Optimizing a minibinder for an actinomycete thioesterase, mutant by mutant

The target is a thioesterase from Actinomycetes, possibly a single domain of the full protein.

Target sequence: MATPTTHDTGTAPAPAESGAPGAVHRVRIPLRISDFVGSHVNNVRFQEFSQDARMMFFREKFDVPGSRVPIALARWMEIDFRRTIAMGVPEVWVDVQTLRVGRTSYTMRTSIGSESTGPEPCAVVDTVMVVTAADEATTLEITPEERAALLGHREEAG

Starting binder, 64 residues: RLGRLHVTITFSRDDDDDDDDDDDDAWSARVRVRSDGKDVVVDVPADEVPHVIDTFAAPFARRQ

Predicted starting complex, target first:
């Protein structure tokens, strides 16, 4: 019987994955007639709004010299549908916030609502993304630059 | 009281298939839909996730 000798000495000197969530960043996405089913926004669109908002966030935070948007794949997604968005609403807002940044993964929350439904989100989508190499199979560690961008720090500081 | 609809999706890549089909690298998903005491889990190809959401998470059939 092999005796499992943990190479983990029980010491976790790593400062852990990030300590605090990033700042909230709001984006807006226009709605089109094709976003609706019957009298409300199609539920499948919320995950797409989440993805679009994450991409808009990344383009803003990673659009600097020498930076690249990391390749990342969703490992896990959680959607809390709270209320519908009625036909005729012209756009949604999405609040994007990085909740946690680990070694190779990060969790983002996208809270989706509209002006016509009040200040509370209509849906909240949490997504765990894993950073990979271009082969989309090899997991890569998140760099300090990527960590700072995910948390909303300005890129001008070295 | 809200019609608490909660969906959890876990994505995974299937076991490798070394055939040269254009869909061998397809991702799969485990979709869990919880609503009003229901707790349904389905395993589908990842590109079927929108259909599962549409089927099981139909917009709160009662007035919302």
């Amino acid at each position: 019987m092999a005796t499992p000798t943990t190479h983990d000495t029980g010491t976790a000197p790593a400062p852990a994955e990030s300590g605090a969530p990033g700042a909230v960043h709001r984006v807006r996405i226009p709605l089109r007639i094709s976003d609706f089913v019957g009298s409300h926004v199609n539920n499948v669109r919320f995950q797409e709004f989440s993805q679009d908002a994450r991409m808009m966030f990344f383009r803003e935070k990673f659009d600097v010299p020498g930076s690249r948007v990391p390749i990342a794949l969703a490992r896990w997604m959680e959607i809390d549908f709270r209320r519908t968005i009625a036909m005729g609403v012209p756009e949604v807002w999405v609040d994007v916030q990085t909740l946690r940044v680990g070694r190779t993964s990060y969790t983002m929350r996208t809270s989706i609502g509209s002006e016509s439904t009040g200040p509370e989100p209509c849906a909240v989508v949490d997504t765990v993304m894993v950073v990979t190499a271009a082969d989309e199979a090899t997991t890569l560690e998140i760099t300090p630059e990527e960590r700072a961008a995910l948390l909303g720090h300005r890129e001008e500081a070295g | 009281r809200l019609g608490r609809l909660h969906v959890t999706i876990t994505f995974s890549r299937d076991d490798d298939d070394d055939d040269d089909d254009d869909d061998d690298d397809a991702w799969s998903a485990r979709v869990r839909v919880r609503s009003d005491g229901k707790d349904v889990v389905v395993d589908v190809p990842a590109d079927e996730v929108p259909h599962v959401i549409d089927t099981f998470a139909a917009p709160f059939a009662r007035r919302q």

Every structure and every binding effect described here was computed, not measured in a laboratory.

The first mutant carried three changes to the binder: leucine 2 to aspartate, valine 7 to methionine and isoleucine 53 to glycine. It was a far poorer predicted binder, so the starting design remained the working design. Val7, on the binder's first strand, had paired backbone to backbone with the target's Ile79 and rested against Phe81. Ile53, on the helix, had covered the target's Asn43 and Val44, while Leu2 had no lasting contact. The model could not place the mutant reliably. Glycine has no side chain to replace isoleucine's, which may have contributed, but the three effects cannot be separated.

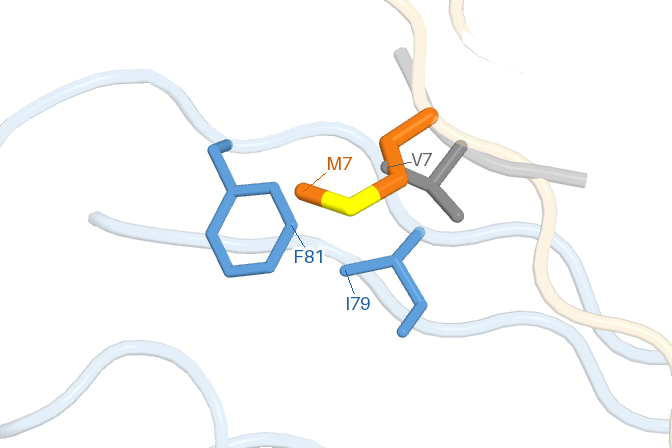
Valine 7 to methionine, modelled on the earlier pose, with the old side chain in gray, the new one in orange and the target's Ile79 and Phe81 in blue. These views use one predicted model apiece and draw its polar contacts as dashes; the text goes by what most predictions agree on, which may be fewer bonds.

Next came one change on the binder's helix, alanine 58 to valine. Computed binding was essentially unchanged, and the working design stayed as it was. Ala58 had only grazed the target's Asn43, and Val58 made no lasting contact at all. The likely reason is that this position sits at the margin of the interface, where a slightly larger greasy side chain finds little to grip.

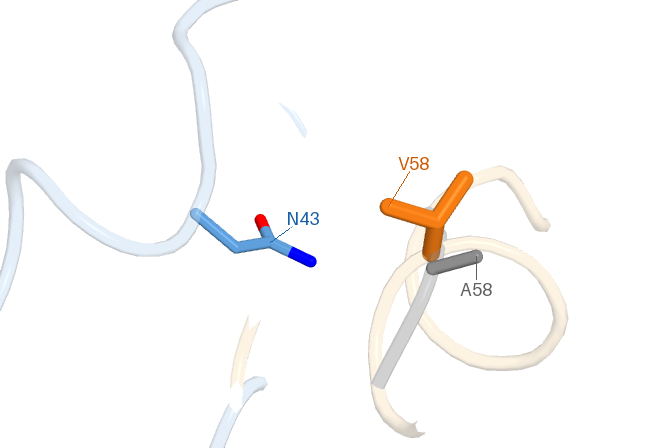
Alanine 58 to valine, shown near the target's Asn43.

Another mutant combined tryptophan 27 to tyrosine, proline 50 to tyrosine and isoleucine 53 to glutamine. It was much less likely to bind, by the model, and was not kept. In the working design, the loop residue Trp27 lay against the target's Leu73, Pro50 at the helix touched Val44, and Ile53 covered Asn43 and Val44. No dependable pose emerged for the mutant, so its new contacts are unknown. Putting polar glutamine where isoleucine had met Val44 is one plausible cost, though the changes to Trp27 and Pro50 could matter as much.

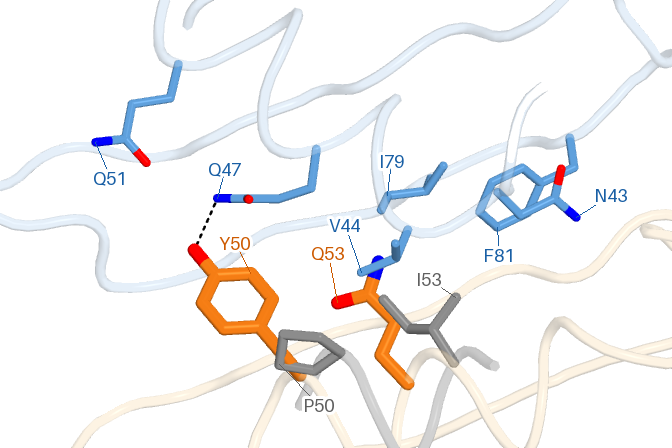
Proline 50 to tyrosine and isoleucine 53 to glutamine, with the target's Asn43, Val44, Gln47, Gln51, Ile79 and Phe81.

Phenylalanine 11 to methionine was then paired with glutamine 64 to asparagine. Predicted affinity was plainly lower, and the working design did not change. Phe11, on the first strand, had lain over the target's Ala74 and Arg75 and shared a backbone-to-backbone hydrogen bond with Arg75. Gln64, near the binder's end, had no lasting contact to lose. The mutant could not be placed with confidence. Methionine lacks phenylalanine's flat aromatic ring, and that loss may explain the drop, although the change at 64 was never tested alone.

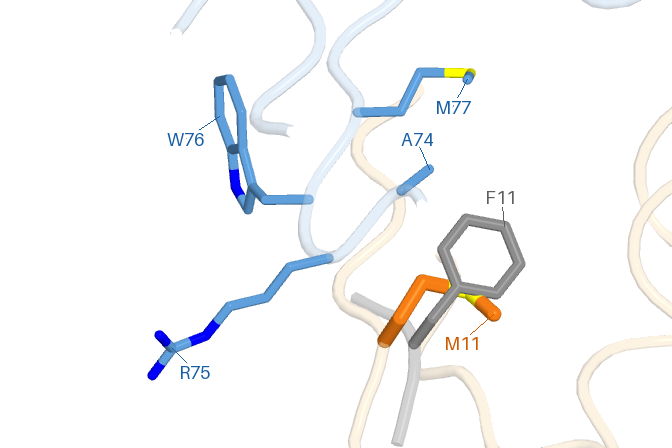
Phenylalanine 11 to methionine, beside the target's Ala74, Arg75, Trp76 and Met77.

Two helix changes followed together: proline 50 to histidine and alanine 58 to serine. This mutant scored level with the working design as a predicted binder, and it was not carried forward. His50 still rested against the target's Val44, as Pro50 had. Ser58 lost the faint touch on Asn43 that Ala58 had made, while the binder's unchanged Arg13 settled against Ala137. Keeping the Val44 contact probably helped histidine to be tolerated at position 50.

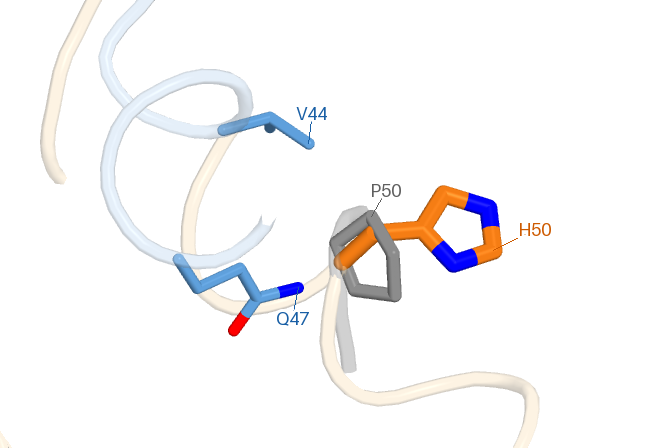
Proline 50 to histidine, near the target's Val44 and Gln47.

The following mutant changed arginine 13 to lysine, in a loop, and phenylalanine 60 to alanine, on the helix. Computed binding neither rose nor fell appreciably, so the working design held. Arg13 had made only light contact with the target's Asp135, Glu136 and Ala137, and Lys13 kept just a light touch on Ala137. Neither Phe60 nor Ala60 had a lasting contact. Lysine preserves arginine's positive charge, and the large ring at 60 was not being used against the target, which together may account for the flat result.

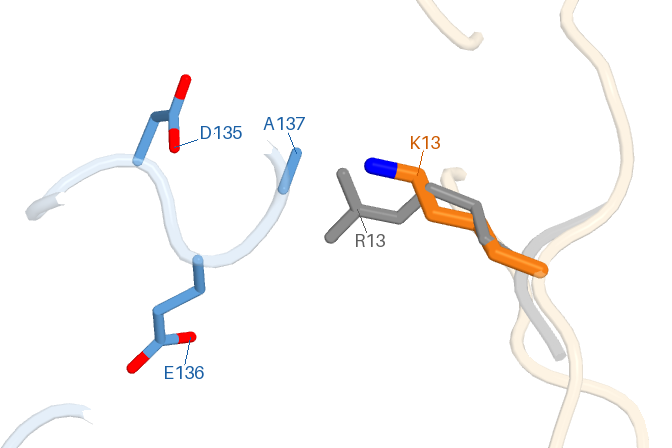
Arginine 13 to lysine, with the target's Asp135, Glu136 and Ala137.

Three changes were combined in the next mutant: phenylalanine 11 to aspartate, arginine 13 to lysine and proline 59 to serine. It was a poorer predicted binder and was dropped. Phe11 had covered the target's Ala74 and Arg75, Arg13 had skimmed the 135 to 137 stretch, and Pro59 had lightly met Asn43. The model found no trustworthy pose for the mutant. Swapping a large aromatic ring for a small charged group is the likeliest cost, since lysine 13 had appeared in the previous mutant without harm, but serine 59 cannot be ruled out.

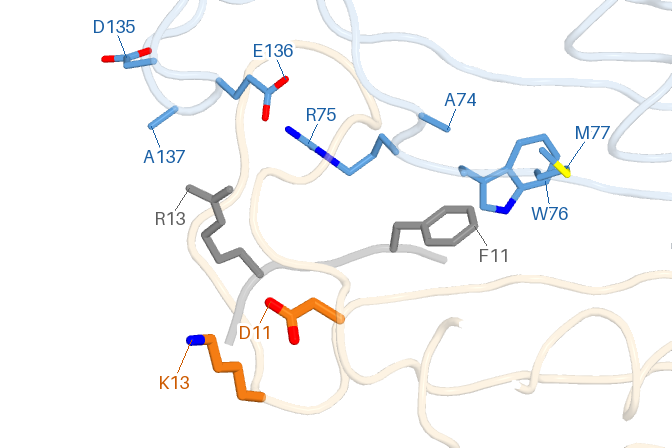
Phenylalanine 11 to aspartate and arginine 13 to lysine, modelled on the earlier pose, with the target's Ala74, Arg75, Trp76, Met77, Asp135, Glu136 and Ala137.

A single change on the first strand, histidine 6 to aspartate, came next. Predicted affinity was far lower, and the working design was retained. His6 had formed a hydrogen bond to the target's Glu78 and lain against both Glu78 and Asp80. Asp6 left the model without a convincing pose. Here the change stood alone, and the chemistry offers a simple explanation: aspartate would bring a negative charge to a spot flanked by two negatively charged target residues, so repulsion is likely.

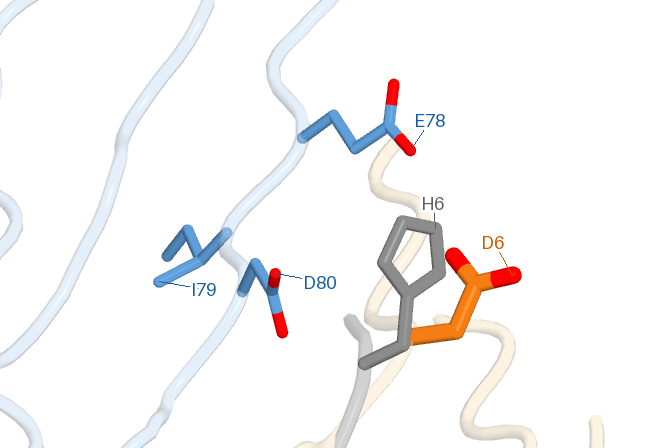
Histidine 6 to aspartate, modelled on the earlier pose, with the target's Glu78, Ile79 and Asp80.

Then valine 7 to tyrosine, isoleucine 9 to leucine and proline 50 to alanine were tried in one mutant. It was a much poorer predicted binder and went no further. Val7 and Ile9 both sit on the first strand, where their backbones paired with the target's Ile79 and Met77; their side chains rested on Phe81 and Met77 respectively. Pro50 had touched Val44. No pose could be trusted for the mutant. Tyrosine is much bulkier than valine and may not fit at position 7, but the contacts cannot divide the blame.

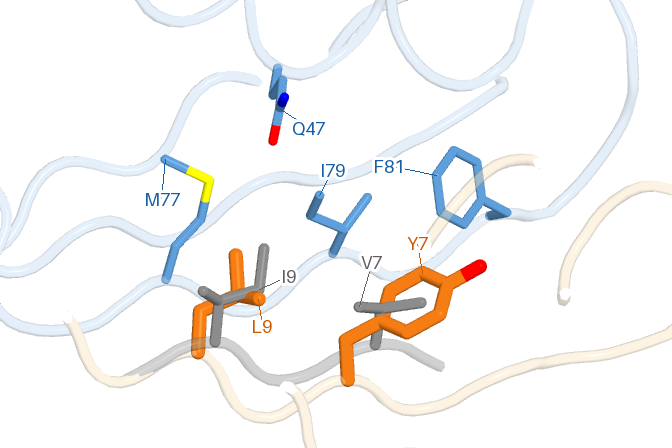
Valine 7 to tyrosine and isoleucine 9 to leucine, modelled on the earlier pose, with the target's Gln47, Met77, Ile79 and Phe81.

Alanine 57 to asparagine was a lone change on the helix. The mutant was less likely to bind, by the model, and the working design stood. Ala57 had used its backbone, not its side chain, to hydrogen bond to the target's Asn43. With asparagine in place, the predicted pose was no longer reliable. Asparagine is larger and more polar than alanine, so crowding where the helix meets Asn43 is a reasonable guess.

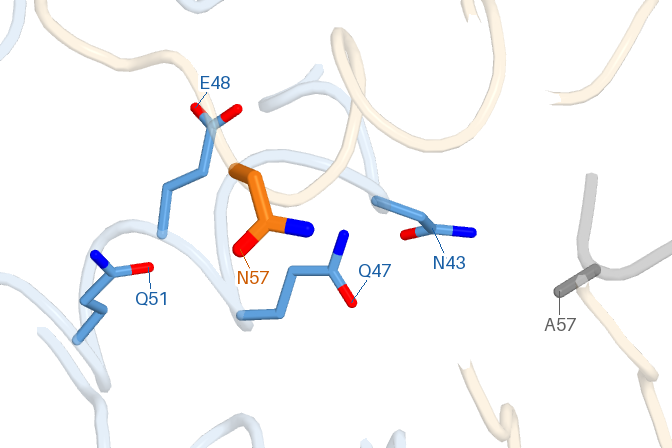
Alanine 57 to asparagine, modelled on the earlier pose, with the target's Asn43, Gln47, Glu48 and Gln51.

Two more helix changes were paired: isoleucine 53 to tryptophan and phenylalanine 60 to glutamine. Computed binding went down, and neither change was kept. Ile53 had covered the target's Asn43 and Val44, whereas Phe60 had no lasting contact. The mutant had no dependable pose. Tryptophan may be too large for the space isoleucine filled, though glutamine 60 was changed at the same time and its share is unknown.

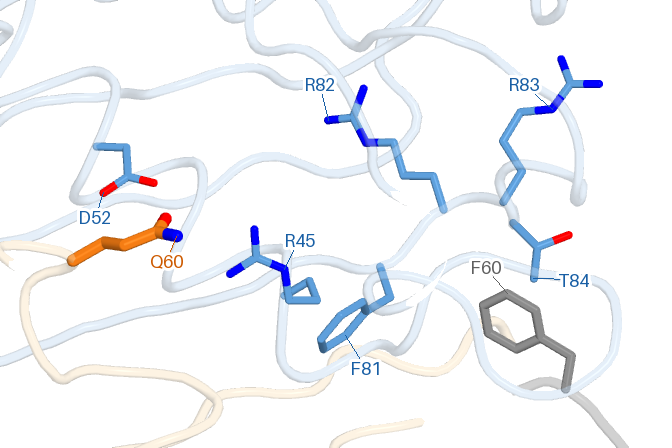
Phenylalanine 60 to glutamine, modelled on the earlier pose, with the target's Arg45, Asp52, Phe81, Arg82, Arg83 and Thr84.

Position 6 was revisited with histidine 6 to asparagine, as the only change. This mutant was a better predicted binder and became the working design. Asn6 kept the hydrogen bond to the target's Glu78 and still rested against it, while giving up His6's contact with Asp80. Asparagine is close to aspartate in size but carries no charge, so it can plausibly sit beside Glu78 without the repulsion expected of aspartate. The contacts do not show why it should surpass histidine.

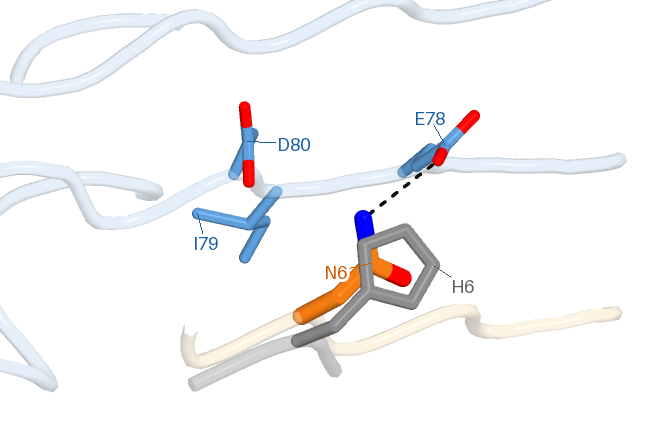
Histidine 6 to asparagine, with the target's Glu78, Ile79 and Asp80.

Starting from that asparagine 6 design, the next mutant joined valine 7 to isoleucine with phenylalanine 60 to tryptophan. Predicted affinity was far higher, and both changes were carried forward. Ile7 preserved Val7's backbone pairing with the target's Ile79 and its contact with Phe81. Trp60 reached Phe81, Arg82, Arg83 and Thr84, where Phe60 had held nothing steadily. Nearby, the binder's Ala61 now met His40 and Gln64 met Thr84, though Ile53 lost Asn43. Tryptophan's broad aromatic surface probably accounts for the new contacts at 60, but the gain belongs to the pair.

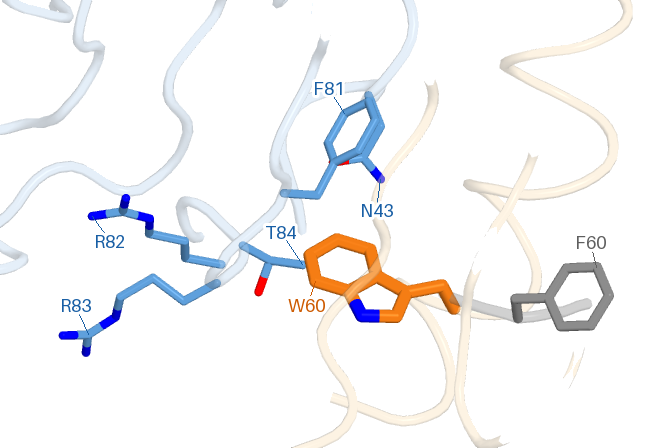
Phenylalanine 60 to tryptophan, with the target's Asn43, Phe81, Arg82, Arg83 and Thr84.

Two helix positions changed next: alanine 57 to arginine and tryptophan 60 to asparagine. The mutant was a far poorer predicted binder, and the working design kept Ala57 and Trp60. Before the change, Ala57 lay against the target's Asn43 and Trp60 spanned Phe81 through Thr84. Afterwards no pose was reliable. Asparagine cannot offer tryptophan's aromatic surface, and arginine is far bulkier than alanine; either could be responsible.

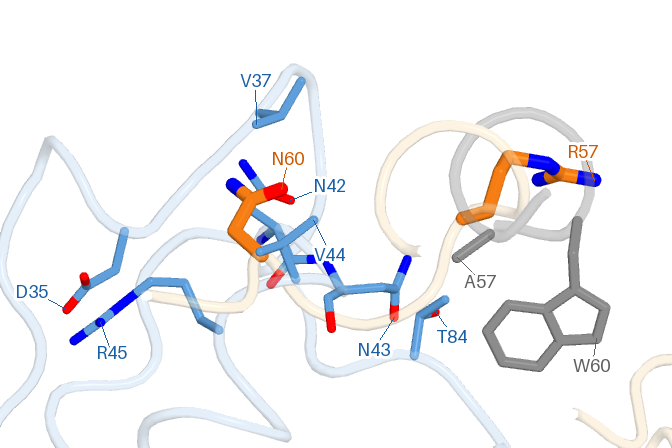
Alanine 57 to arginine and tryptophan 60 to asparagine, modelled on the earlier pose, with the target's Asp35, Val37, Asn42, Asn43, Val44, Arg45 and Thr84.

Another mutant changed arginine 4 to asparagine, threonine 8 to valine and phenylalanine 11 to tryptophan. It was a better predicted binder, and all three changes joined the working design. Arg4 had formed a salt bridge with the target's Asp80 but sat close to the like-charged Arg82; Asn4 hydrogen bonded to Asp80 and rested on both. Val8 kept Thr8's contact with Trp76 and added Glu78. Trp11 held Ala74, Arg75 and the backbone pairing with Arg75, then extended to Trp76 and Met77. Ile53 also gained Phe81. Tryptophan's larger ring system likely explains the wider reach at 11, but the improvement cannot be assigned to any one change.

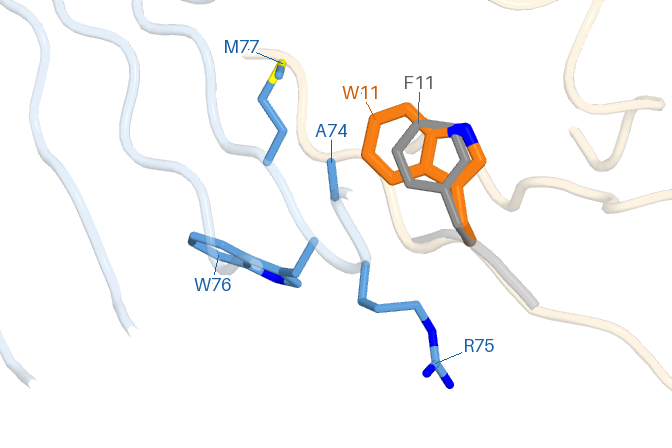
Phenylalanine 11 to tryptophan, with the target's Ala74, Arg75, Trp76 and Met77.

Alanine 61 to glycine was tried alone on the helix. The mutant was less likely to bind, by the model, and Ala61 stayed. Ala61 had rested against the target's His40; Gly61 made only slight contact with His40, Asn43 and Thr84. Ala57 gained a backbone hydrogen bond to Asn43 and a contact with Phe81, and Trp60 gained Asn43. Against that, Asn4 lost its hydrogen bond to Asp80 and its contact with Arg82, and Ile53 lost Phe81. Glycine's missing methyl group, and the flexibility it brings to a helix, may explain the decline.

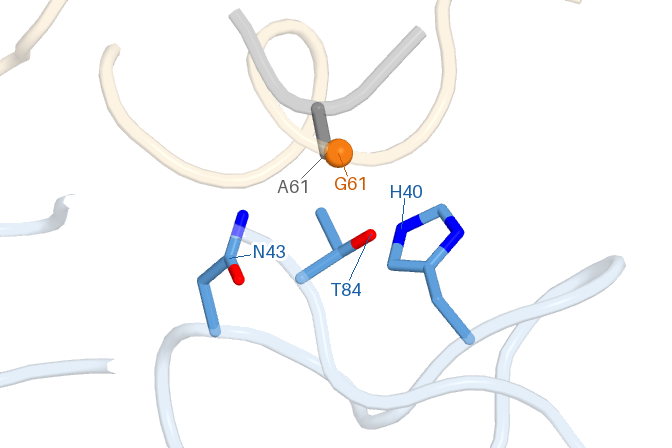
Alanine 61 to glycine, with the target's His40, Asn43 and Thr84.

That was the final mutant. The best design overall is therefore the one carrying asparagine 4, asparagine 6, isoleucine 7, valine 8, tryptophan 11 and tryptophan 60, a far better predicted binder than the start, with a confidently modelled interface.

Final binder: RLGNLNIVITWSRDDDDDDDDDDDDAWSARVRVRSDGKDVVVDVPADEVPHVIDTFAAPWARRQ

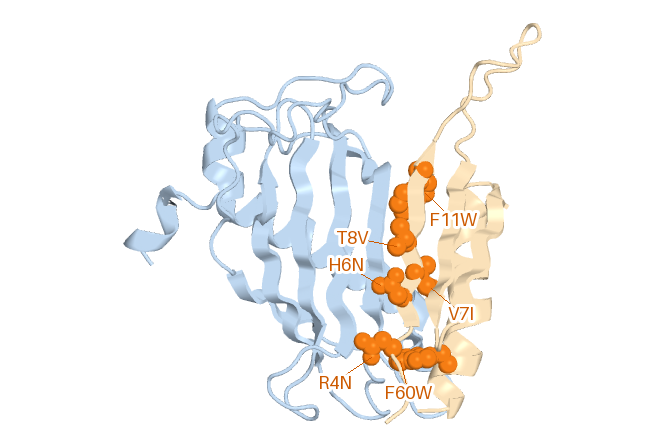
The whole final complex, with the target in pale blue, the binder in pale orange and the side chains that differ from the start as orange spheres.

What this target wants, according to the predictions, is a strand and a helix working together. Along the binder's first strand, the backbones of residues 5, 7, 9 and 11 pair with the target's Phe81, Ile79, Met77 and Arg75. The predictions favor a branched greasy side chain at 7, where valine and isoleucine both appeared in good designs, and a large aromatic at 11; methionine and aspartate there came only in losing combinations. Position 6 gives the clearest lesson, because each change was made alone: beside Glu78, use a neutral polar side chain such as asparagine and avoid a negative charge. Asparagine at 4 and valine at 8 look favorable, but they arrived together with tryptophan 11.

On the helix, the predictions favor keeping isoleucine at 53, against Val44 and Phe81; glycine, glutamine and tryptophan all appeared in poorer mutants, though never alone. Small alanine suits 57, near Asn43, and 61, near His40, where even glycine was a step down. Tryptophan at 60 is favored for its reach across Phe81 to Thr84, with the caution that it was introduced alongside isoleucine 7. Position 50 accepted histidine, and 58 accepted valine or serine, without a predicted gain, so effort is better spent elsewhere.